Scientist: An exposed phenylalanine sits among charged side chains on a helix of our target, a chromosomal replication initiator DnaA C-terminal domain-containing protein.

The target sequence is: MKIEHIKDLIEEKTKLKLQTDSRLQHLVYTRAVLFTLCKKYTTSTLYEIGKLVGRDHASVLHGIKLYNQVIQRYDDRYKDLYNEIEFKIRVHLKLSLKHKDIKYYKHKYGKILVEHRQLLRKYRNLQKKTND

The starting nanobody is: QVKLEESGGGLVQAGGSLRLSCAASERISSNSAMAWFRQAPGAEREFVAVILWRSGFTYYADSVKGRFTISRDNAKVTVYLQMNNLKREDTAVYFCAVARKAYGALDDDEYDYWGQGTQVTVSS

The predicted pose of the binder on its target:
């Protein structure tokens, strides 16, 4: 998923224009949500993420820190925005993997299923010993 | 350990409506998601709808969008599925589920707690 798509999702939800010189708190906080999601879900650099909204990489790093240390802990409005947009990102990534790279998905799932079955056997053995 | 109890299933004619309920045994985290899945005979369990607990954000499978509505009652710790204009292909066992983290909730392996299911049968 591209960083421009994440920006579009947030601007659609909030009805805000994030590329602006304004330092009003609601814009600063919404950009912090954008930066944090872009960092988590894309391979784009801090410089590329900042370019979306006319900010440098230091501003992006500050916004990510602000989100993780302050916003997510104390402001449910932006935590809820983050969670809604994250859900949409994960839906998009899942559908994209299903349609574009079925071979990669099958291989990765196969490994996970093997690990899952091994873990289940371990838990069953532990439960049997505990109950006996 | 959250226990989930579904109710409201039954037999209904095509074009009819049903309302499913799912009550949780204890309060759930505000970061949780509650969802409905369904499983027809011989099919894989499939996602139907989800609600993010605090915000009330909802998402629907394409096959039910516009016909089904998920909602919640925070005080009763209960999620509902209003099913309108029911079709034969909606016949399934419907399961309520809770994910403790409100993300990635289209896959059944993302859900931590499950109800036992309630049968919905749509006749022609």
């Amino acid at each position: 998923m591209k960083i421009e798509h994440i920006k579009d999702l947030i601007e659609e939800k909030t009805k805000l224009k994030l590329q602006t010189d304004s330092r009003l708190q609601h814009l600063v906080y919404t950009r912090a949500v954008l930066f944090t999601l872009c960092k988590k879900y894309t391979t784009s650099t801090l410089y590329e993420i900042g370019k979306l909204v006319g900010r440098d990489h230091a501003s992006v790093l500050h916004g990510i820190k602000l989100y993780n240390q302050v916003i997510q802990r104390y402001d449910d409005r932006y935590k809820d925005l983050y969670n809604e947009i994250e859900f949409k990102i994960r839906v998009h990534l899942k559908l994209s993997l299903k349609h574009k790279d079925i071979k990669y998905y099958k291989h990765k799932y196969g490994k996970i299923l093997v690990e899952h079955r091994q873990l289940l056997r371990k838990y069953r053995n532990l439960q049997k010993k505990t109950n006996d | 350990q959250v226990k989930l109890e579904e109710s409201g299933g039954g037999l209904v004619q095509a074009g009819g409506s049903l309302r499913l309920s799912c009550a949780a045994s204890e309060r759930i985290s505000s970061n949780s998601a509650m969802a409905w899945f369904r499983q027809a005979p011989g099919a894989e369990r499939e996602f139907v709808a989800v609600i993010l607990w605090r915000s009330g954000f909802t998402y629907y499978a394409d096959s039910v969008k516009g016909r089904f509505t998920i909602s919640r009652d925070n005080a009763k710790v209960t999620v509902y599925l209003q099913m309108n204009n029911l079709k034969r292909e909606d016949t399934a066992v419907y399961f309520c589920a809770v994910a403790r983290k409100a993300y990635g909730a289209l896959d059944d392996d993302e859900y931590d707690y499950w109800g036992q299911g309630t049968q919905v049968t749509v006749s022609s």

How do they meet?

Colleague: Every structure and binding effect here is inferred by computation, not observed. Numbering sequentially along each chain, that phenylalanine is target F87. The binder's CDR2 loop touches it with V50, F57 and Y59, while CDR3 reaches target E86, R90, V91 and K94. Each variant changes the baseline, our best binder so far.

Scientist: What does F57W+G104Y+D107E do?

Colleague: Binder F57 lies against target E84, F87 and K88, G104 grazes target F87 and R90, and D107 forms a salt bridge with target K94. Computed binding goes down. The pose shifts: W57 holds only target E84, with a hydrogen bond, Y104 takes over from Y103 against target R90, and E107 has no lasting contact. Added bulk may displace the binder, though no single change can be blamed.

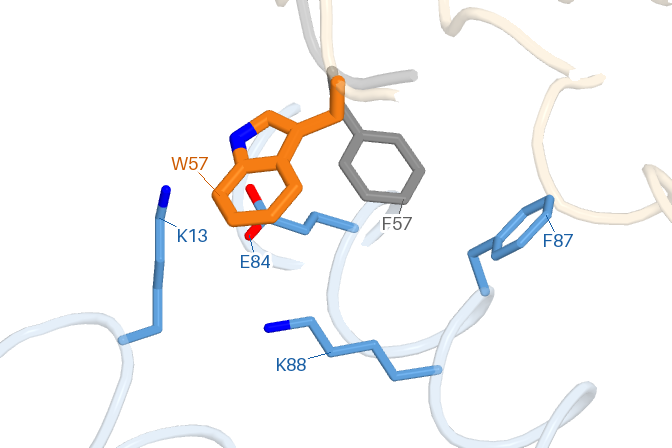
F57W beside target K13, E84, F87 and K88, with the old side chain gray, the new one orange and target residues blue. These views use one predicted model apiece and draw its polar contacts as dashes; the description keeps to bonds found in a majority of the models.

Scientist: And S55H+Y103F+L106V?

Colleague: S55 touches target D80, Y103 meets target E86 and R90, and L106 rests on target V91 and K94. Predicted binding is much weaker. No reliable pose emerges, so contacts cannot tell us why.

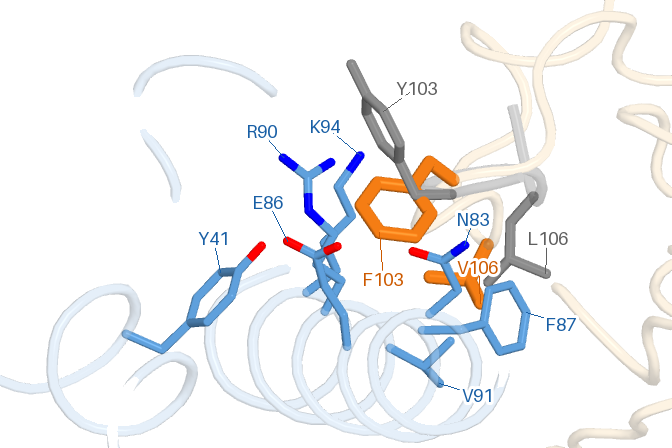
Y103F and L106V near target E86, F87, R90, V91 and K94.

Scientist: What about L52Y alone?

Colleague: L52, in CDR2, leans on target N83. Predicted binding is improved, and this becomes the baseline. Y52 keeps that contact and adds target F87, although Y103 loses its packing against target R90, as does D107 against target K94. Another aromatic ring against the exposed phenylalanine probably outweighs those losses.

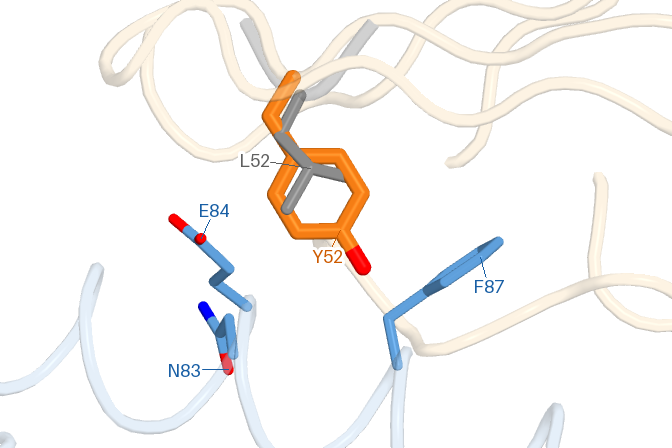
L52Y beside target N83, E84 and F87.

Scientist: How does S32A+Y52F+W53R compare?

Colleague: Y52 touches target N83 and F87, while S32 in CDR1 and W53 in CDR2 have no stable partners on the target. Computed binding goes up, so all three changes are carried forward. F52 keeps the same contacts, suggesting that the hydroxyl is dispensable, and A32 and R53 remain unengaged. The contacts don't explain the gain.

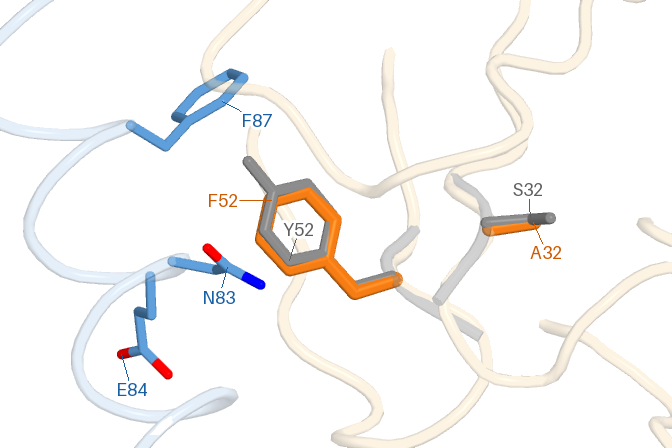
Y52F and S32A with target N83, E84 and F87, the old binder overlaid on the new pose.

Scientist: What happens with R54V+Y59H?

Colleague: In CDR2, R54 forms salt bridges with target D76 and D80, and Y59 covers target F87 and V91. Predicted binding is sharply reduced, with no dependable pose. Valine cannot pair with the acids, and histidine is smaller and more polar than tyrosine, so either change could be responsible.

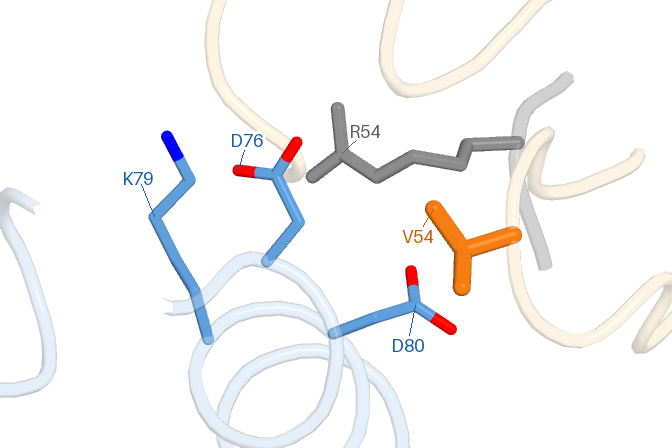
R54V near target D76, K79 and D80.

Scientist: And D108E, in CDR3?

Colleague: D108 makes no sustained contact with the target. Predicted binding is essentially unchanged, and the baseline stays. E108 makes none either, so lengthening this acid probably matters little.

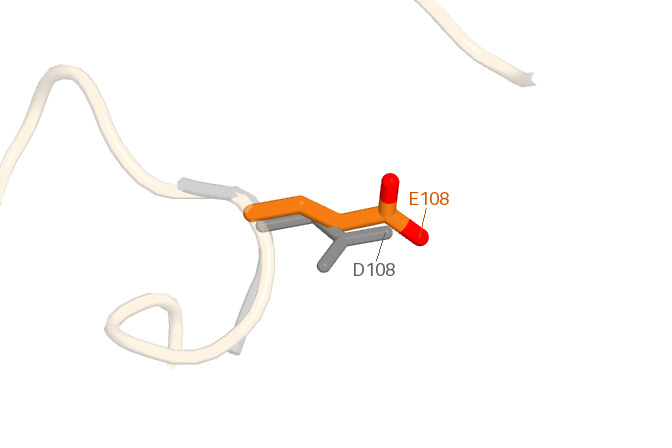
D108E, with no target residue close enough to draw.

Scientist: What does G104W do?

Colleague: G104, in CDR3, only brushes target F87 and R90. With tryptophan, predicted binding is weaker. W104 lies against target R90, but the pose moves and binder E110 loses its salt bridge to that arginine. The variant containing G104Y also shifts, suggesting there is little room for a large ring here.

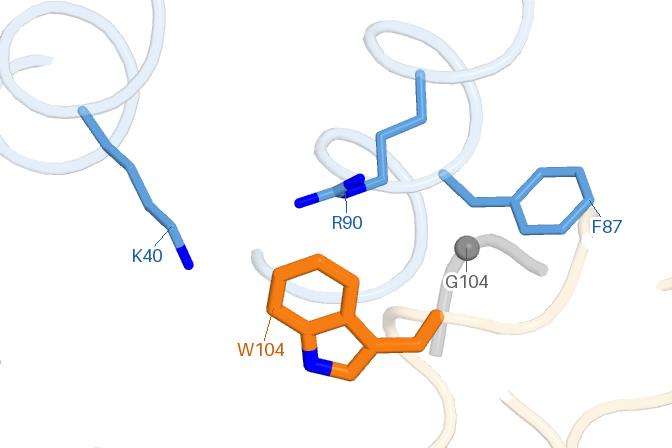
G104W beside target K40, F87 and R90.

Scientist: How about A102P+Y111V?

Colleague: Both are in CDR3, where A102 just reaches target N83 and Y111 has no persistent target contact. Computed binding goes up a great deal, giving a new baseline. P102 settles against target N83, while V111 stays unengaged. Elsewhere, binder N31 gains a hydrogen bond to target N83, and L106 gains packing against target R90 and a backbone hydrogen bond to target K94. Proline restricts the backbone and may hold the loop in a fitting shape, but its effect cannot be separated from that of Y111V.

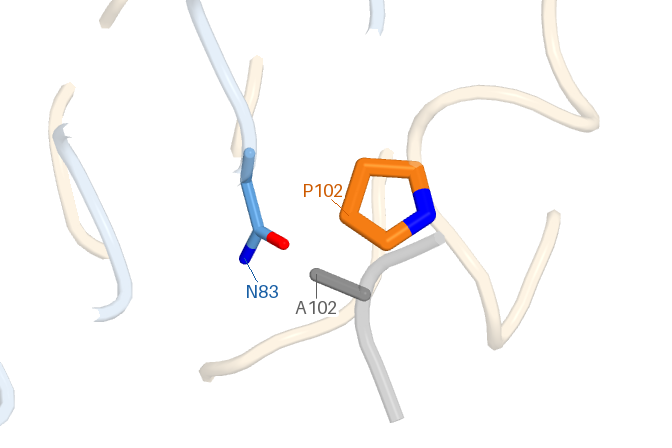
A102P beside target N83.

Scientist: What comes of R54S+Y59L+L106P?

Colleague: R54 pairs with target D76 and D80, and Y59 covers target F87 and V91. L106 touches target F87, R90 and V91, with its backbone bonded to target K94. Predicted binding is far weaker, and the binder cannot be placed with confidence. Losing a charge, losing a ring and constraining this part of the backbone could each contribute.

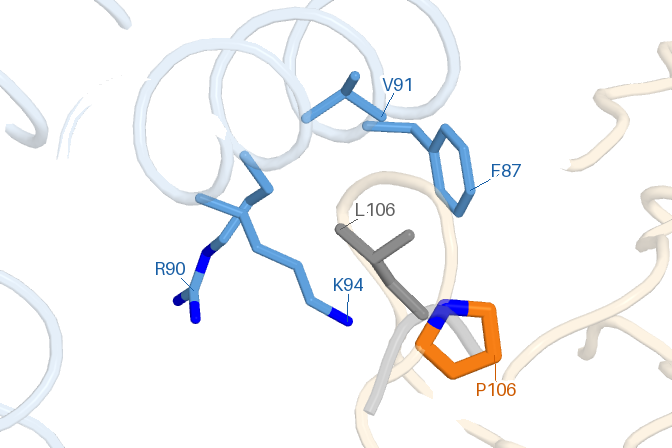
L106P with target F87, R90, V91 and K94, the variant overlaid on the earlier pose.

Scientist: And F57W by itself?

Colleague: F57 still spans target E84, F87 and K88. Computed binding stays about level, so the baseline keeps phenylalanine. W57 preserves those contacts and adds a hydrogen bond to target E84. An exposed hydrogen bond competes with water, which may be why it brings no clear gain.

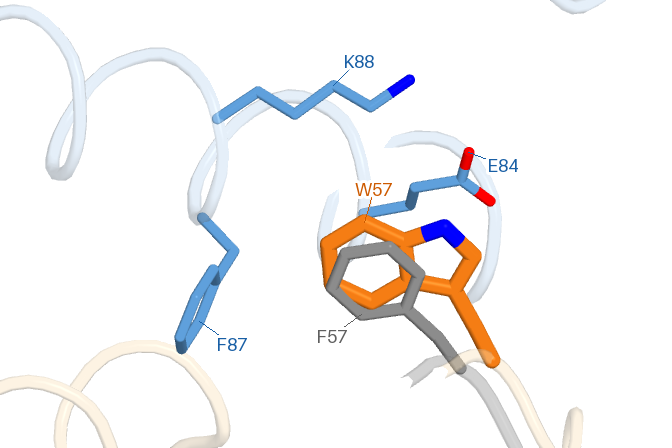
F57W beside target E84, F87 and K88.

Scientist: What about Y103Q+D107S+D108E?

Colleague: Y103 rests on target E86 and R90, D107 pairs with target K94, and D108 has no regular target partner. Predicted binding is about the same, and nothing is carried forward. Q103 touches the same residues as the tyrosine, while S107 and E108 make no lasting contact. Neither that ring nor that salt bridge seems essential.

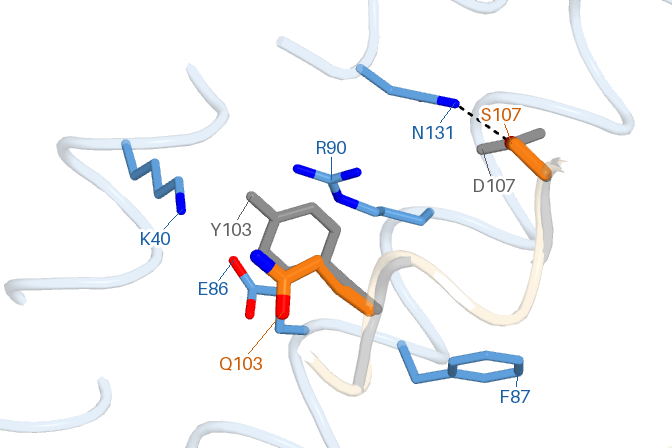
Y103Q and D107S near target K40, E86, F87 and R90, the old binder overlaid on the new pose.

Scientist: How does F57M fare?

Colleague: It replaces the ring lying across target E84, F87 and K88. Predicted binding is reduced. M57 retains target E84 and F87 but loses K88. A flexible, narrow side chain probably covers this patch less well than phenylalanine or tryptophan.

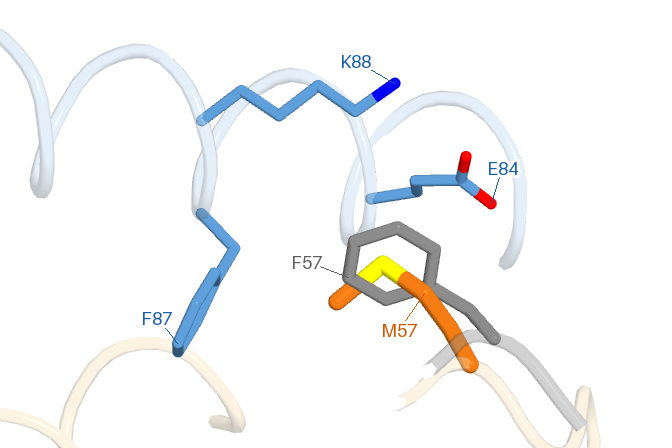
F57M beside target E84, F87 and K88.

Scientist: And F57G+Y59V+D107N?

Colleague: Between them, F57 and Y59 cover target E84, F87, K88 and V91, while D107 pairs with target K94. Computed binding goes down steeply. G57 hardly reaches target E84, V59 touches target F87 and K88 but not V91, and N107 only skims target R90 and L97. Binder F52 trades target N83 for E84, and L106 loses its backbone hydrogen bond. Removing both rings is the likelier cause, since another variant tolerates losing the salt bridge.

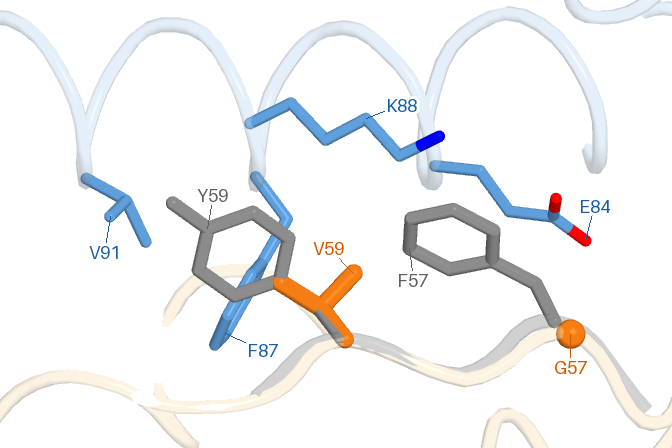
Y59V and F57G with target E84, F87, K88 and V91, the old binder overlaid on the new pose.

Scientist: What does N31G+P102A+Y103T do?

Colleague: N31, in CDR1, touches target K79 and hydrogen-bonds to target N83, which P102 also contacts. Y103 meets target E86 and R90. This variant's predicted binding is weaker. G31 disengages, A102 merely grazes target F87, and T103 sits against target E86 and F87. Binder D107 gains a salt bridge with target R90, but binder K101 approaches the similarly charged target K40. That repulsion or the lost hold on target N83 may explain the decline.

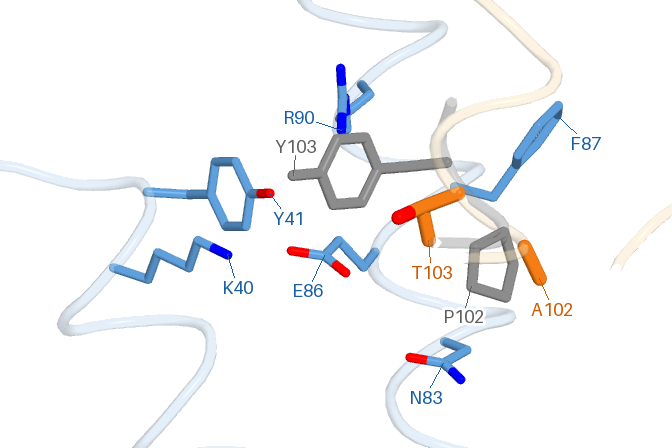
Y103T and P102A near target K40, N83, E86, F87 and R90.

Scientist: How about Y103E+D109W?

Colleague: Y103 lies against target E86 and R90, and D109, also in CDR3, has no stable target contact. Predicted binding is roughly unchanged, so the baseline stands. E103 keeps both partners despite bringing its negative charge close to target E86, and W109 stays unengaged.

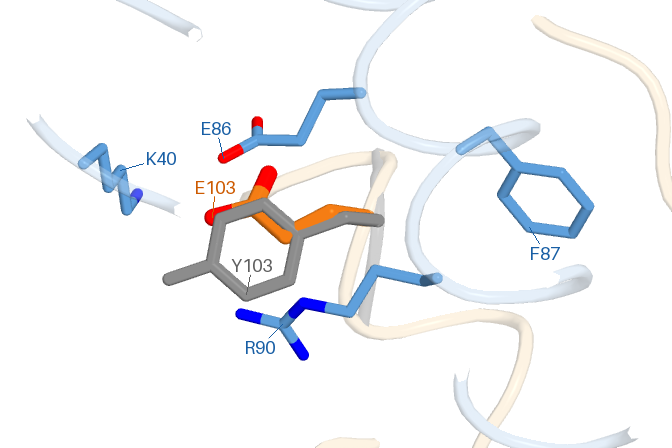
Y103E with target K40, E86, F87 and R90, the old binder overlaid on the new pose.

Scientist: And Y103E alone?

Colleague: The tyrosine again starts against target E86 and R90. Computed binding holds about steady, and the change is not kept. E103 touches both, and the positive target R90 may offset repulsion from target E86. This also suggests that D109W has little effect in the paired variant.

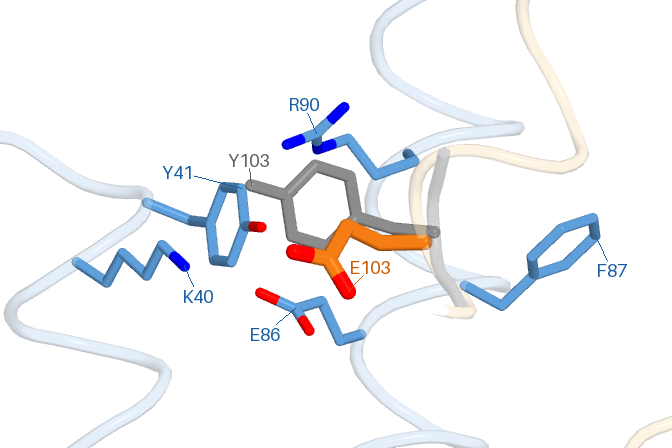
Y103E beside target K40, Y41, E86, F87 and R90.

Scientist: Which design comes out best overall?

Colleague: The one carrying S32A+L52F+W53R+A102P+Y111V. Its predicted binding is much stronger than the starting nanobody's, and its interface is modelled with confidence.

Its sequence is: QVKLEESGGGLVQAGGSLRLSCAASERISSNAAMAWFRQAPGAEREFVAVIFRRSGFTYYADSVKGRFTISRDNAKVTVYLQMNNLKREDTAVYFCAVARKPYGALDDDEVDYWGQGTQVTVSS

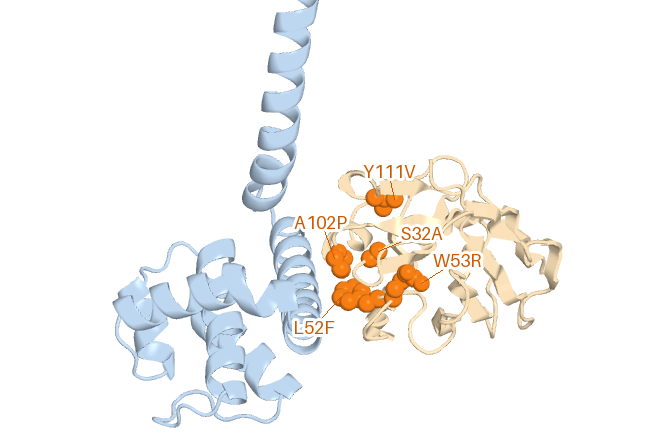
The whole final complex, with the target pale blue, the binder pale orange and side chains that differ from the start as orange spheres.

Scientist: So what does this target want from a binder?

Colleague: The predictions favor a hydrophobic enclosure around target F87, made of binder V50, Y59 and L106, with phenylalanine or tyrosine at 52 and phenylalanine or tryptophan at 57. Around it, they favor binder N31 and P102 against target N83, a positive R54 facing target D76 and D80, and the backbone of L106 bonded to target K94. The support for binder positions 31, 54, 59, 102 and 106 comes from combined changes, so their individual roles are less certain.

Binder position 103 tolerates glutamine or glutamate, and 107 to 109 also allow some variation. The predictions argue against large rings at binder 104, against giving up the rings at 57 and 59, and, tentatively, against removing the charge of R54 or shortening L106.